A binder for this site on bacterial inorganic pyrophosphatase had to match a chemically mixed surface, where helices and strands set hydrophobic side chains among acidic and basic ones. Covering such a surface strips water from its polar groups, a cost that new interactions must repay.

The target sequence was: MADNHPWHSISPGEDAPEVVTAIIEIPKGSKAKYEIDKDSGLLKLDRVLFSSVMYPANYGFIPQTYCDDKDPLDILVLCSVDVYPMSIIEAKVVGVMHMVDNGEQDDKIIAVAAHDMSVNYIEDLADLPPHTMKEVVRFFQDYKALEGKNVTIEHLLGKRYAYKVIEESVELYKKTFK

The starting minibinder was: RYRFEIKWGTNEEAWTEVIEAESIDDLVRQLAARTGREVEAVALGENQWLVQPKGQPESIVSRSPA

Structure prediction before any mutation:
């Protein structure tokens, strides 16, 4: 493994699963689907989104996590600003969106930036501004439509379910990467 | 007439409920009557909605034939 690879070299956070480290790949408002390259650790442009849509929040992953789809656990971080790719945000977890993407389970952690006073009062999905999850859900349903792929949003669950998802992904990482 | 599957979730609990209704508008009316809350529904597709009683988290609702 590369010593500086963000996935492996950065802790998921001392206060995980309640507050986690999020490494942002894609800033809010972007049509560029960036992903950290698993081999090099560099930010790679995977593609430009095919649809006239843009990411509704800063989007990335929790380091030192692993999921059944062989990727780190994804996270959306609500923040009053969009951040540069490769930024670290300390993220307070408020929920999880369970979805199926092309037949595979694909969970997204929903969180708020812990150090952004405009959002850090939020403790659970019910506290989010009413339109927030409508935009998030609609985005994930639509963003692959012109790629001919189906995304189904199965459930929106609160922070205690999200904590379990995070803990399981940390454990799977430890079992897989030691 | 349709079968609506509602996936409810709170911070502590999650459960699924099935309600028969003539339409999404009828479902919203039934939920509003039962909860005493205003209820909003936003379409996600032909057979799916995001439904939110005021003061509660959004829930995914799916429609199928009864």
């Amino acid at each position: 493994m590369a010593d500086n690879h963000p996935w492996h070299s950065i802790s998921p956070g001392e206060d995980a699963p309640e507050v986690v480290t999020a490494i942002i790949e894609i800033p809010k408002g972007s049509k560029a689907k960036y992903e950290i390259d698993k081999d090099s650790g560099l930010l790679k442009l995977d593609r430009v989104l095919f649809s006239s849509v843009m990411y509704p929040a800063n989007y990335g992953f929790i380091p030192q996590t692993y999921c059944d789809d062989k990727d780190p656990l994804d996270i959306l971080v609500l923040c009053s600003v969009d951040v540069y790719p490769m930024s670290i945000i300390e993220a307070k977890v408020v929920g999880v969106m369970h979805m199926v993407d092309n037949g595979e389970q694909d969970d997204k952690i929903i969180a708020v930036a812990a150090h952004d006073m405009s959002v850090n009062y939020i403790e659970d999905l019910a506290d989010l501004p009413p339109h927030t999850m409508k935009e998030v859900v609609r985005f994930f349903q639509d963003y692959k439509a012109l790629e001919g792929k189906n995304v189904t949003i199965e459930h929106l669950l609160g922070k205690r379910y999200a904590y379990k998802v995070i803990e399981e992904s940390v454990e799977l990482y430890k079992k897989t990467f030691k | 007439r349709y079968r609506f599957e509602i996936k409810w979730g709170t911070n502590e609990e999650a459960w699924t409920e099935v309600i028969e209704a003539e339409s999404i508008d009828d479902l919203v009316r039934q939920l509003a009557a039962r909860t005493g809350r205003e209820v909003e529904a936003v379409a996600l597709g032909e057979n799916q909605w995001l439904v939110q009683p005021k003061g509660q988290p959004e829930s995914i609702v799916s429609r199928s034939p009864a």

All structures were computed, and every effect on binding was judged from a prediction of the interface rather than measured. The starting design could not be placed on the target with confidence, and it served as the initial running best. Each mutant was made from the running best and compared with it. The binder had 66 residues, so every higher residue number below belongs to the target, and all the others mentioned belong to the binder.

The first mutant combined Ala14 to Pro with Gln56 to Leu, and the modelled interface improved. Pro14, in a loop, lay against the target's His155, Leu157 and Tyr161, while Leu56 only grazed Ala126. Proline restricts the backbone and offers a nonpolar ring, which plausibly suited this patch, although the two mutations were not separated. Both were carried forward.

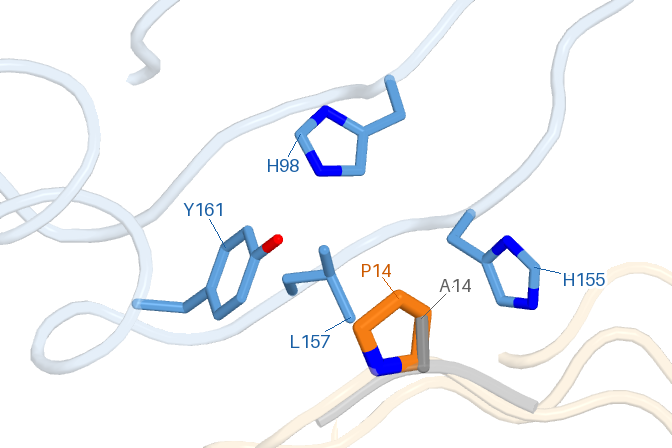
Ala14 to Pro near target His98, His155, Leu157 and Tyr161, with the old binder laid onto the new pose, the old side chain gray, the new one orange and target residues blue. In every panel, a dashed line is a polar contact in that particular model; the discussion ignores those that don't recur across predictions.

With Asn11 to Gln, Gln30 to Leu and Glu58 to Pro, the next mutant came out far ahead in the prediction. Asn11 had only skimmed the target. Gln11, one methylene longer, hydrogen-bonded to Asp124 and the backbone of Lys159 and Arg160, and rested against Gly158 and Arg160. Position 58 exchanged contact with Met133 for hydrophobic packing against Leu125 and Leu156. Helix position 30 made no lasting target contact in either form, so the two loop mutations were the likelier contributors. All three entered the running best.

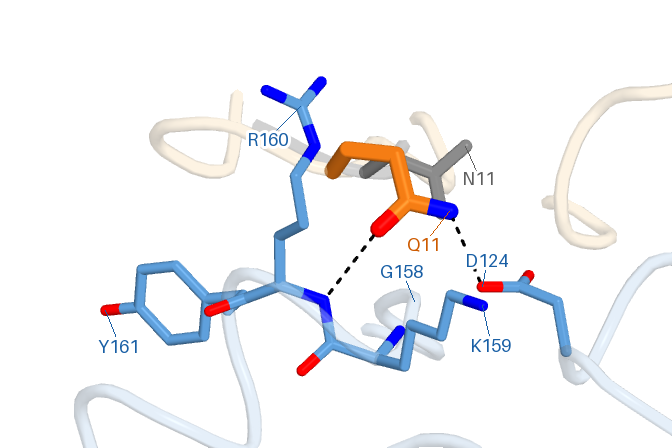
Asn11 to Gln beside target Asp124, Gly158, Lys159, Arg160 and Tyr161.

Gly9 to Ala, Gln11 to Glu and Glu40 to Val were together expected to reduce affinity greatly. Glu11 still bonded to the target backbone but brought a negative charge close to Asp124, a probable source of repulsion. Position 9 stayed marginal, and Val40 gave up a faint contact with Pro130. The binder also lost Glu12's salt bridge to Arg160, Thr16's hydrogen bond to His155 and Pro58's packing against Leu156.

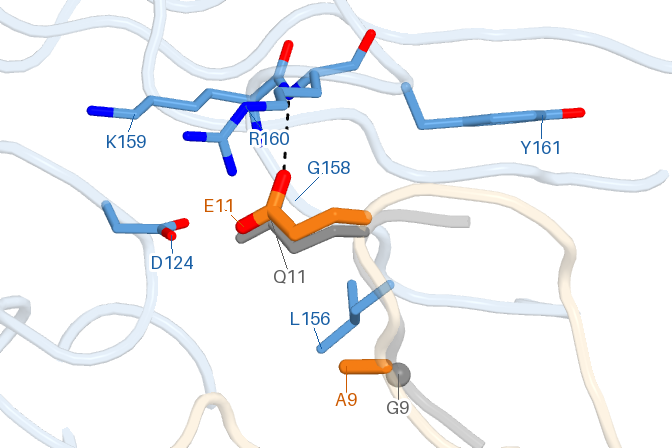
Gln11 to Glu and Gly9 to Ala, with target Asp124, Leu156 and Gly158 through Tyr161.

When Thr10 to Ala was paired with Gln11 to Asn, the modelled interface deteriorated sharply. Ala10 preserved the backbone hydrogen bond to Gly158. Asn11 bonded to Asp124 and, backbone to backbone, to Tyr161, but lacked glutamine's contacts with Gly158 through Arg160, perhaps for want of reach. Hydrogen bonds from Trp15 and Thr16 to His155, and from Ala43 to Lys134, also disappeared.

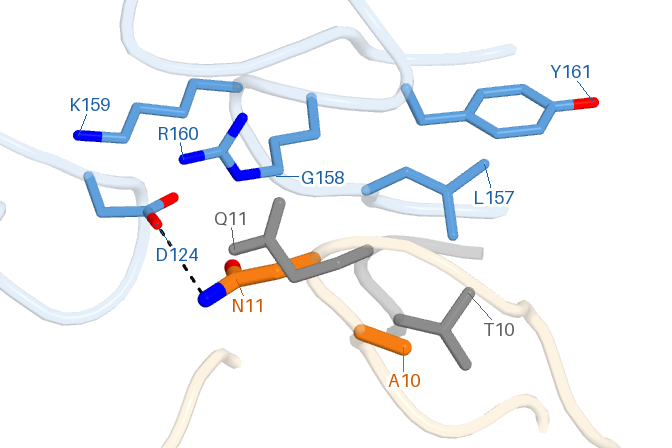
Gln11 to Asn and Thr10 to Ala, with target Asp124 and Leu157 through Tyr161.

A mutant carrying Gln11 to Glu, Glu40 to Val and Leu56 to Asp fell far behind in the prediction. This time Glu11 had no stable hold on the target, nor did Val40, and Asp56 brushed Ala126 as leucine had. Thr10, Glu12 and Thr16 lost their polar links too, suggesting that the whole segment had loosened.

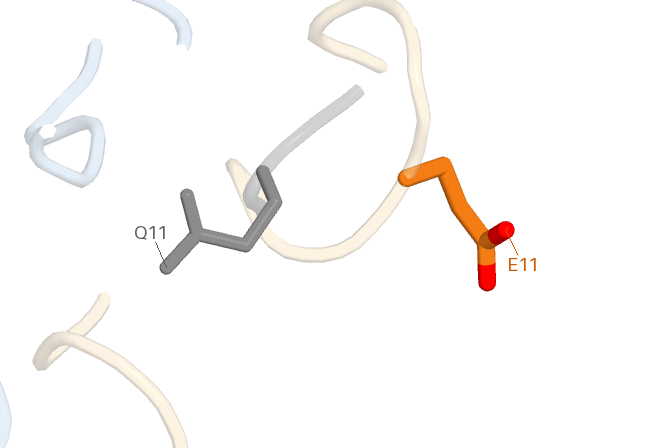
Gln11 to Glu, with the old binder laid onto the new pose and no target residue close enough to draw.

Changing Glu13 to Lys, Thr16 to Trp and Glu40 to Gln made the modelled interface deteriorate severely. Replacing threonine's small hydroxyl-bearing side chain with an indole removed the hydrogen bond to His155 and supplied no lasting contact in return. Position 13 shifted its slight touch from Tyr161 to Leu157, and position 40 remained peripheral. These contacts did not readily explain so large a setback.

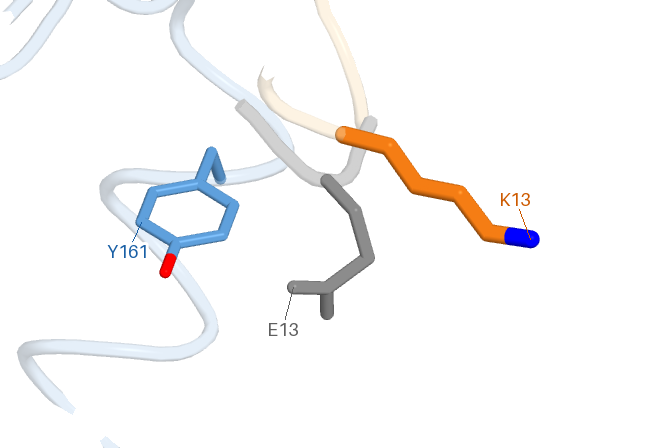
Glu13 to Lys near target Tyr161.

Gln48 to Glu with Pro57 to Ile left the prediction essentially level. Either side chain at 48 hydrogen-bonded to Gln141. Ile57 settled against Leu125, Leu156 and Gly158, which proline had only brushed, and Ile60 gained contact with Val137, but Gln11 no longer leaned on Arg160. The gains and loss may have cancelled, and neither mutation was kept.

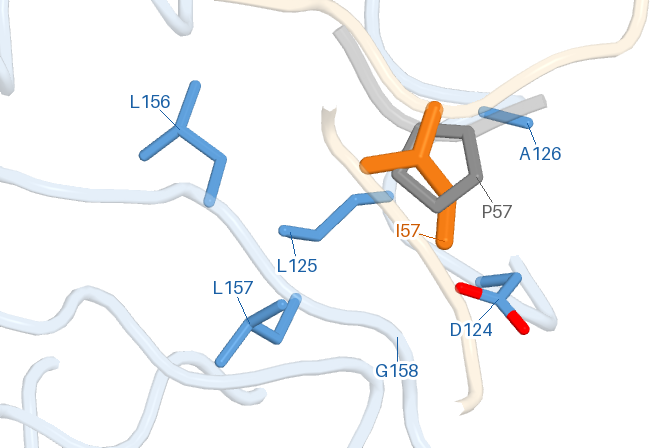
Pro57 to Ile among target Asp124 through Ala126 and Leu156 through Gly158.

The pairing of Gln11 to Arg and Leu44 to Val was expected to reduce affinity substantially. Arg11 forfeited glutamine's hydrogen bonds and merely grazed Leu157. The shorter Val44 stayed against Val137 and Arg138 and added a backbone hydrogen bond to Gln141, but left Lys134. Thr10, Pro14 and Thr16 also lost contacts. New ones, including a salt bridge from Glu40 to Lys134, apparently could not compensate.

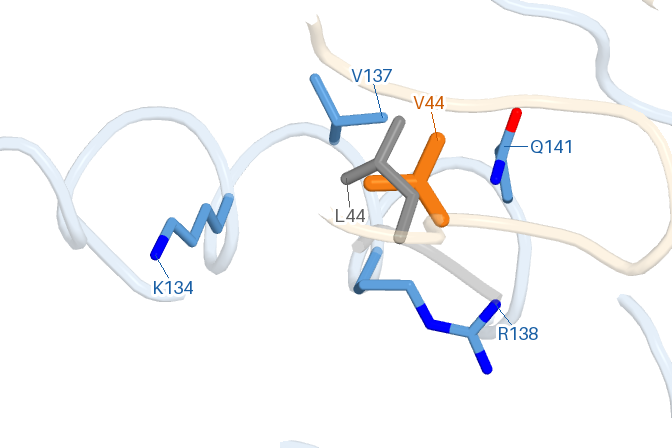
Leu44 to Val beside target Lys134, Val137, Arg138 and Gln141.

Gln11 to Asp plus Ala43 to Pro came out behind in the prediction. Asp11 remained against Gly158 and Arg160 but lost the bond to Arg160's backbone and put its carboxylate near Asp124. Position 43 kept its backbone hydrogen bond to Lys134, making the short, acidic residue at 11 the likelier cause.

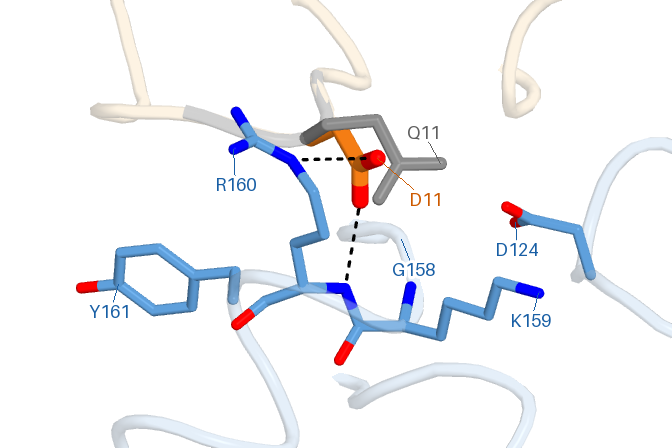
Gln11 to Asp with target Asp124 and Gly158 through Tyr161.

Pro53 to Val plus Leu56 to Asp was expected to enhance affinity. Direct contacts offered little explanation, since strand position 53 had no persistent target contact before or after, and position 56 still only skimmed Ala126. An indirect adjustment was possible, as Pro57 now rested against Leu157. Thr16's hydrogen bond to His155 was lost, suggesting that it was dispensable. This mutant became the running best.

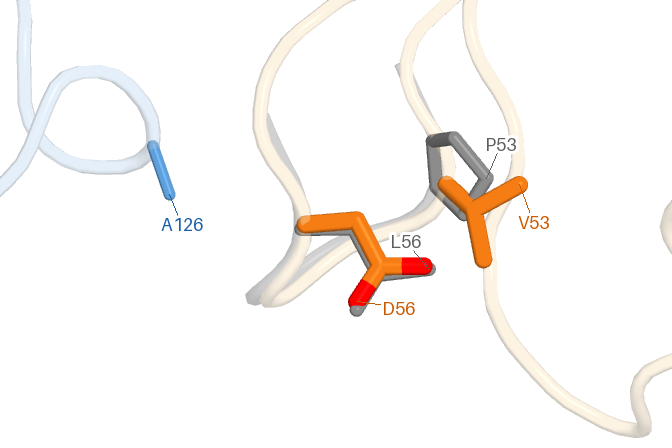
Leu56 to Asp and Pro53 to Val, with target Ala126.

After Gln11 to Lys and Pro58 to Met, the modelled interface deteriorated markedly. Lys11 lay against Asp124 but, despite the opposite charge, formed no salt bridge. It also lost glutamine's hydrogen bonds, which by now included a backbone link to Tyr161. Met58 met Pro130 and Met133 instead of Leu125 and Leu156. Contacts made by Glu12, Trp15 and Pro57 vanished as well, so both loops seemed disturbed.

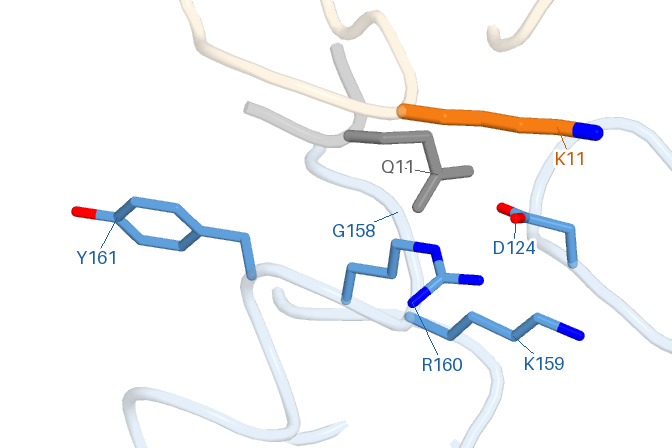
Gln11 to Lys with target Asp124 and Gly158 through Tyr161.

Combining Gly9 to Ala, Ala43 to Pro and Pro58 to Ser put the design far behind in the prediction. Small, polar Ser58 kept only a trace of proline's contact with the target leucines, and Pro43 this time lost the backbone bond to Lys134. Ala9 fitted more closely against Leu156, and Trp8, Glu12 and Glu40 gained interactions, while Lys7, Pro14 and Trp15 lost some. Poorer hydrophobic coverage at 58 may have been one cause among several.

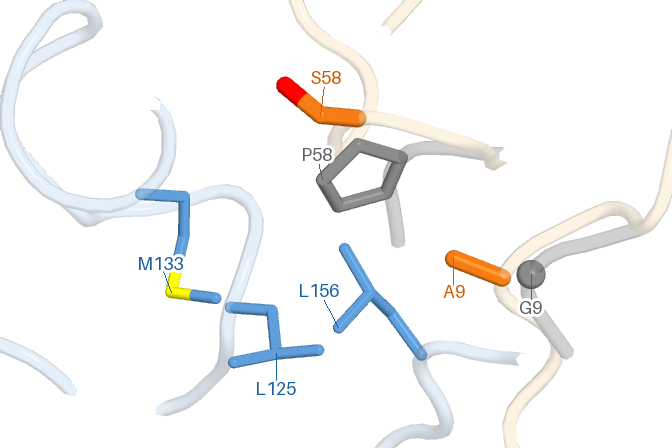
Pro58 to Ser and Gly9 to Ala, with target Leu125, Met133 and Leu156.

For Gln11 to Asp with Ile60 to Leu, the expected effect was reduced affinity. Asp11 gained a salt bridge to Arg160 but again sat near Asp124's like charge, and it lost the bonds to the backbone of Arg160 and Tyr161. Ile60 had spanned Val137, Ile153 and Leu156, whereas Leu60 held only Ile153, hinting that branching mattered as well as hydrophobicity. Pro57 also slipped off Leu157.

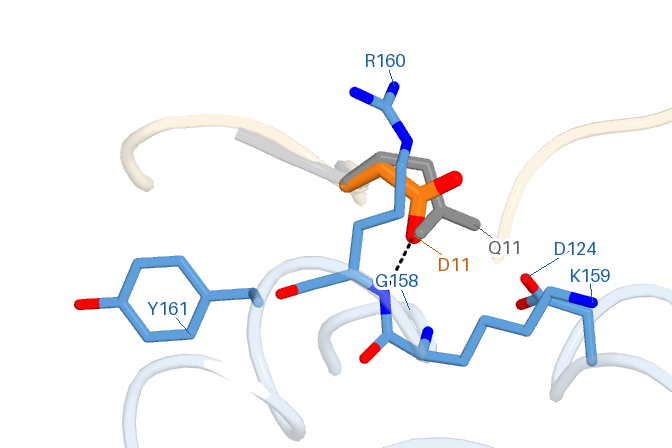
Gln11 to Asp beside target Asp124, Gly158, Lys159, Arg160 and Tyr161.

Lys7 to Glu and Glu13 to Val brought a large deterioration in the modelled interface. Lys7 had formed a salt bridge with Glu154, and Glu13, in this running best, with Lys164. Both were lost, although Glu7 stayed against the target strand and hydrogen-bonded to His155. Glu12's bridge to Arg160 went too, along with contacts from Gln11 to Tyr161 and Pro57 to Leu157. Lost charge complementarity was a plausible reason.

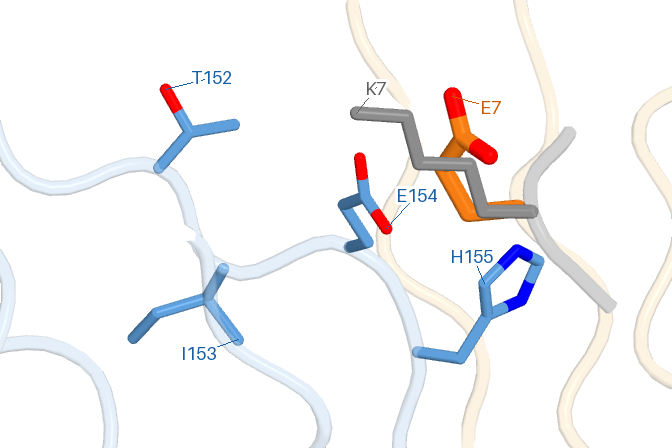
Lys7 to Glu alongside target Thr152, Ile153, Glu154 and His155.

The mutant with Glu13 to Asp, Val42 to Ala and Leu44 to Lys came out far behind in the prediction. It could not be positioned reliably, so its contacts were unknown. Previously Glu13 had paired with Lys164, Val42 had lain against Lys134, and Leu44 had covered Lys134, Val137 and Arg138. Shortening two side chains while bringing a positive charge to that basic helix could have undone the fit. The running best was retained.

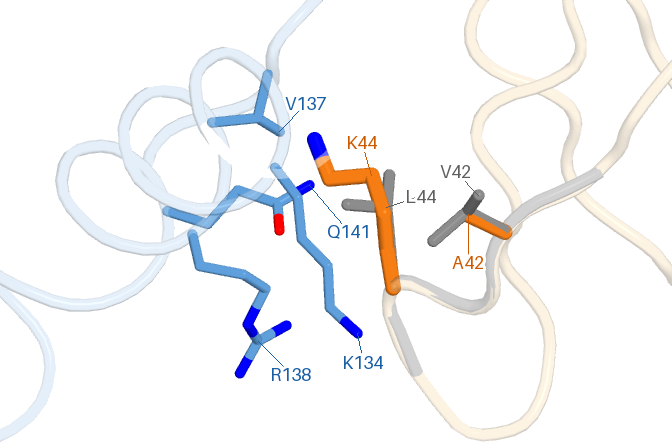
Leu44 to Lys and Val42 to Ala, with the mutant laid onto the earlier pose beside target Lys134, Val137, Arg138 and Gln141.

The best design overall carried Asn11 to Gln, Ala14 to Pro, Gln30 to Leu, Pro53 to Val, Gln56 to Asp (by way of Leu) and Glu58 to Pro. It came out far ahead of the start in the prediction, with a confidently modelled interface.

Its sequence was: RYRFEIKWGTQEEPWTEVIEAESIDDLVRLLAARTGREVEAVALGENQWLVQVKGDPPSIVSRSPA

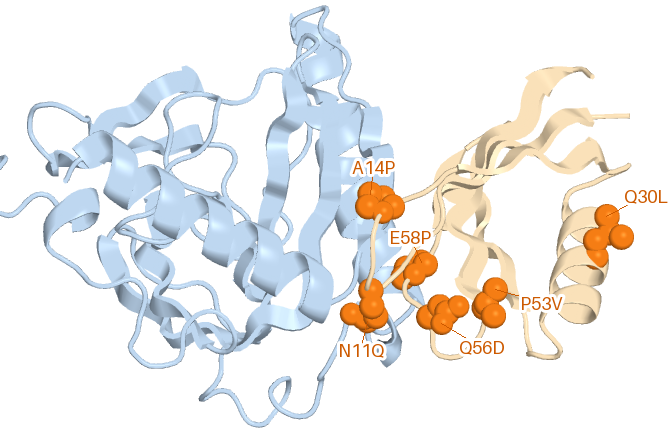
The whole final complex, with the target pale blue, the binder pale orange and side chains that differ from the start as orange spheres.

The predictions favored a binder that joined a closely fitted polar loop to hydrophobic coverage, though no mutation was tested alone. At binder position 11 they favored glutamine, a neutral amide long enough to engage target Asp124 and the backbone around Arg160. Every mutant that replaced it with Asn, Asp, Glu, Lys or Arg fell behind. Nearby, Thr10 and Trp15 supplied backbone hydrogen bonds, a positive residue at 7 faced Glu154, and acids at 12 and 13 faced Arg160 and Lys164.

For nonpolar contact, the favored design set Pro14 against His155, Leu157 and Tyr161, Pro58 against Leu125 and Leu156, and Ile60 among Val137, Ile153 and Leu156. Its Val42, Leu44 and Leu50 lined the target helix from Met133 to Arg138. Positions 48 and 57 tolerated the substitutions tried. The predictions argued against a charge at 11, breaking the flanking salt bridges, replacing Pro58, and shrinking or charging the hydrophobic side chains that met the helix.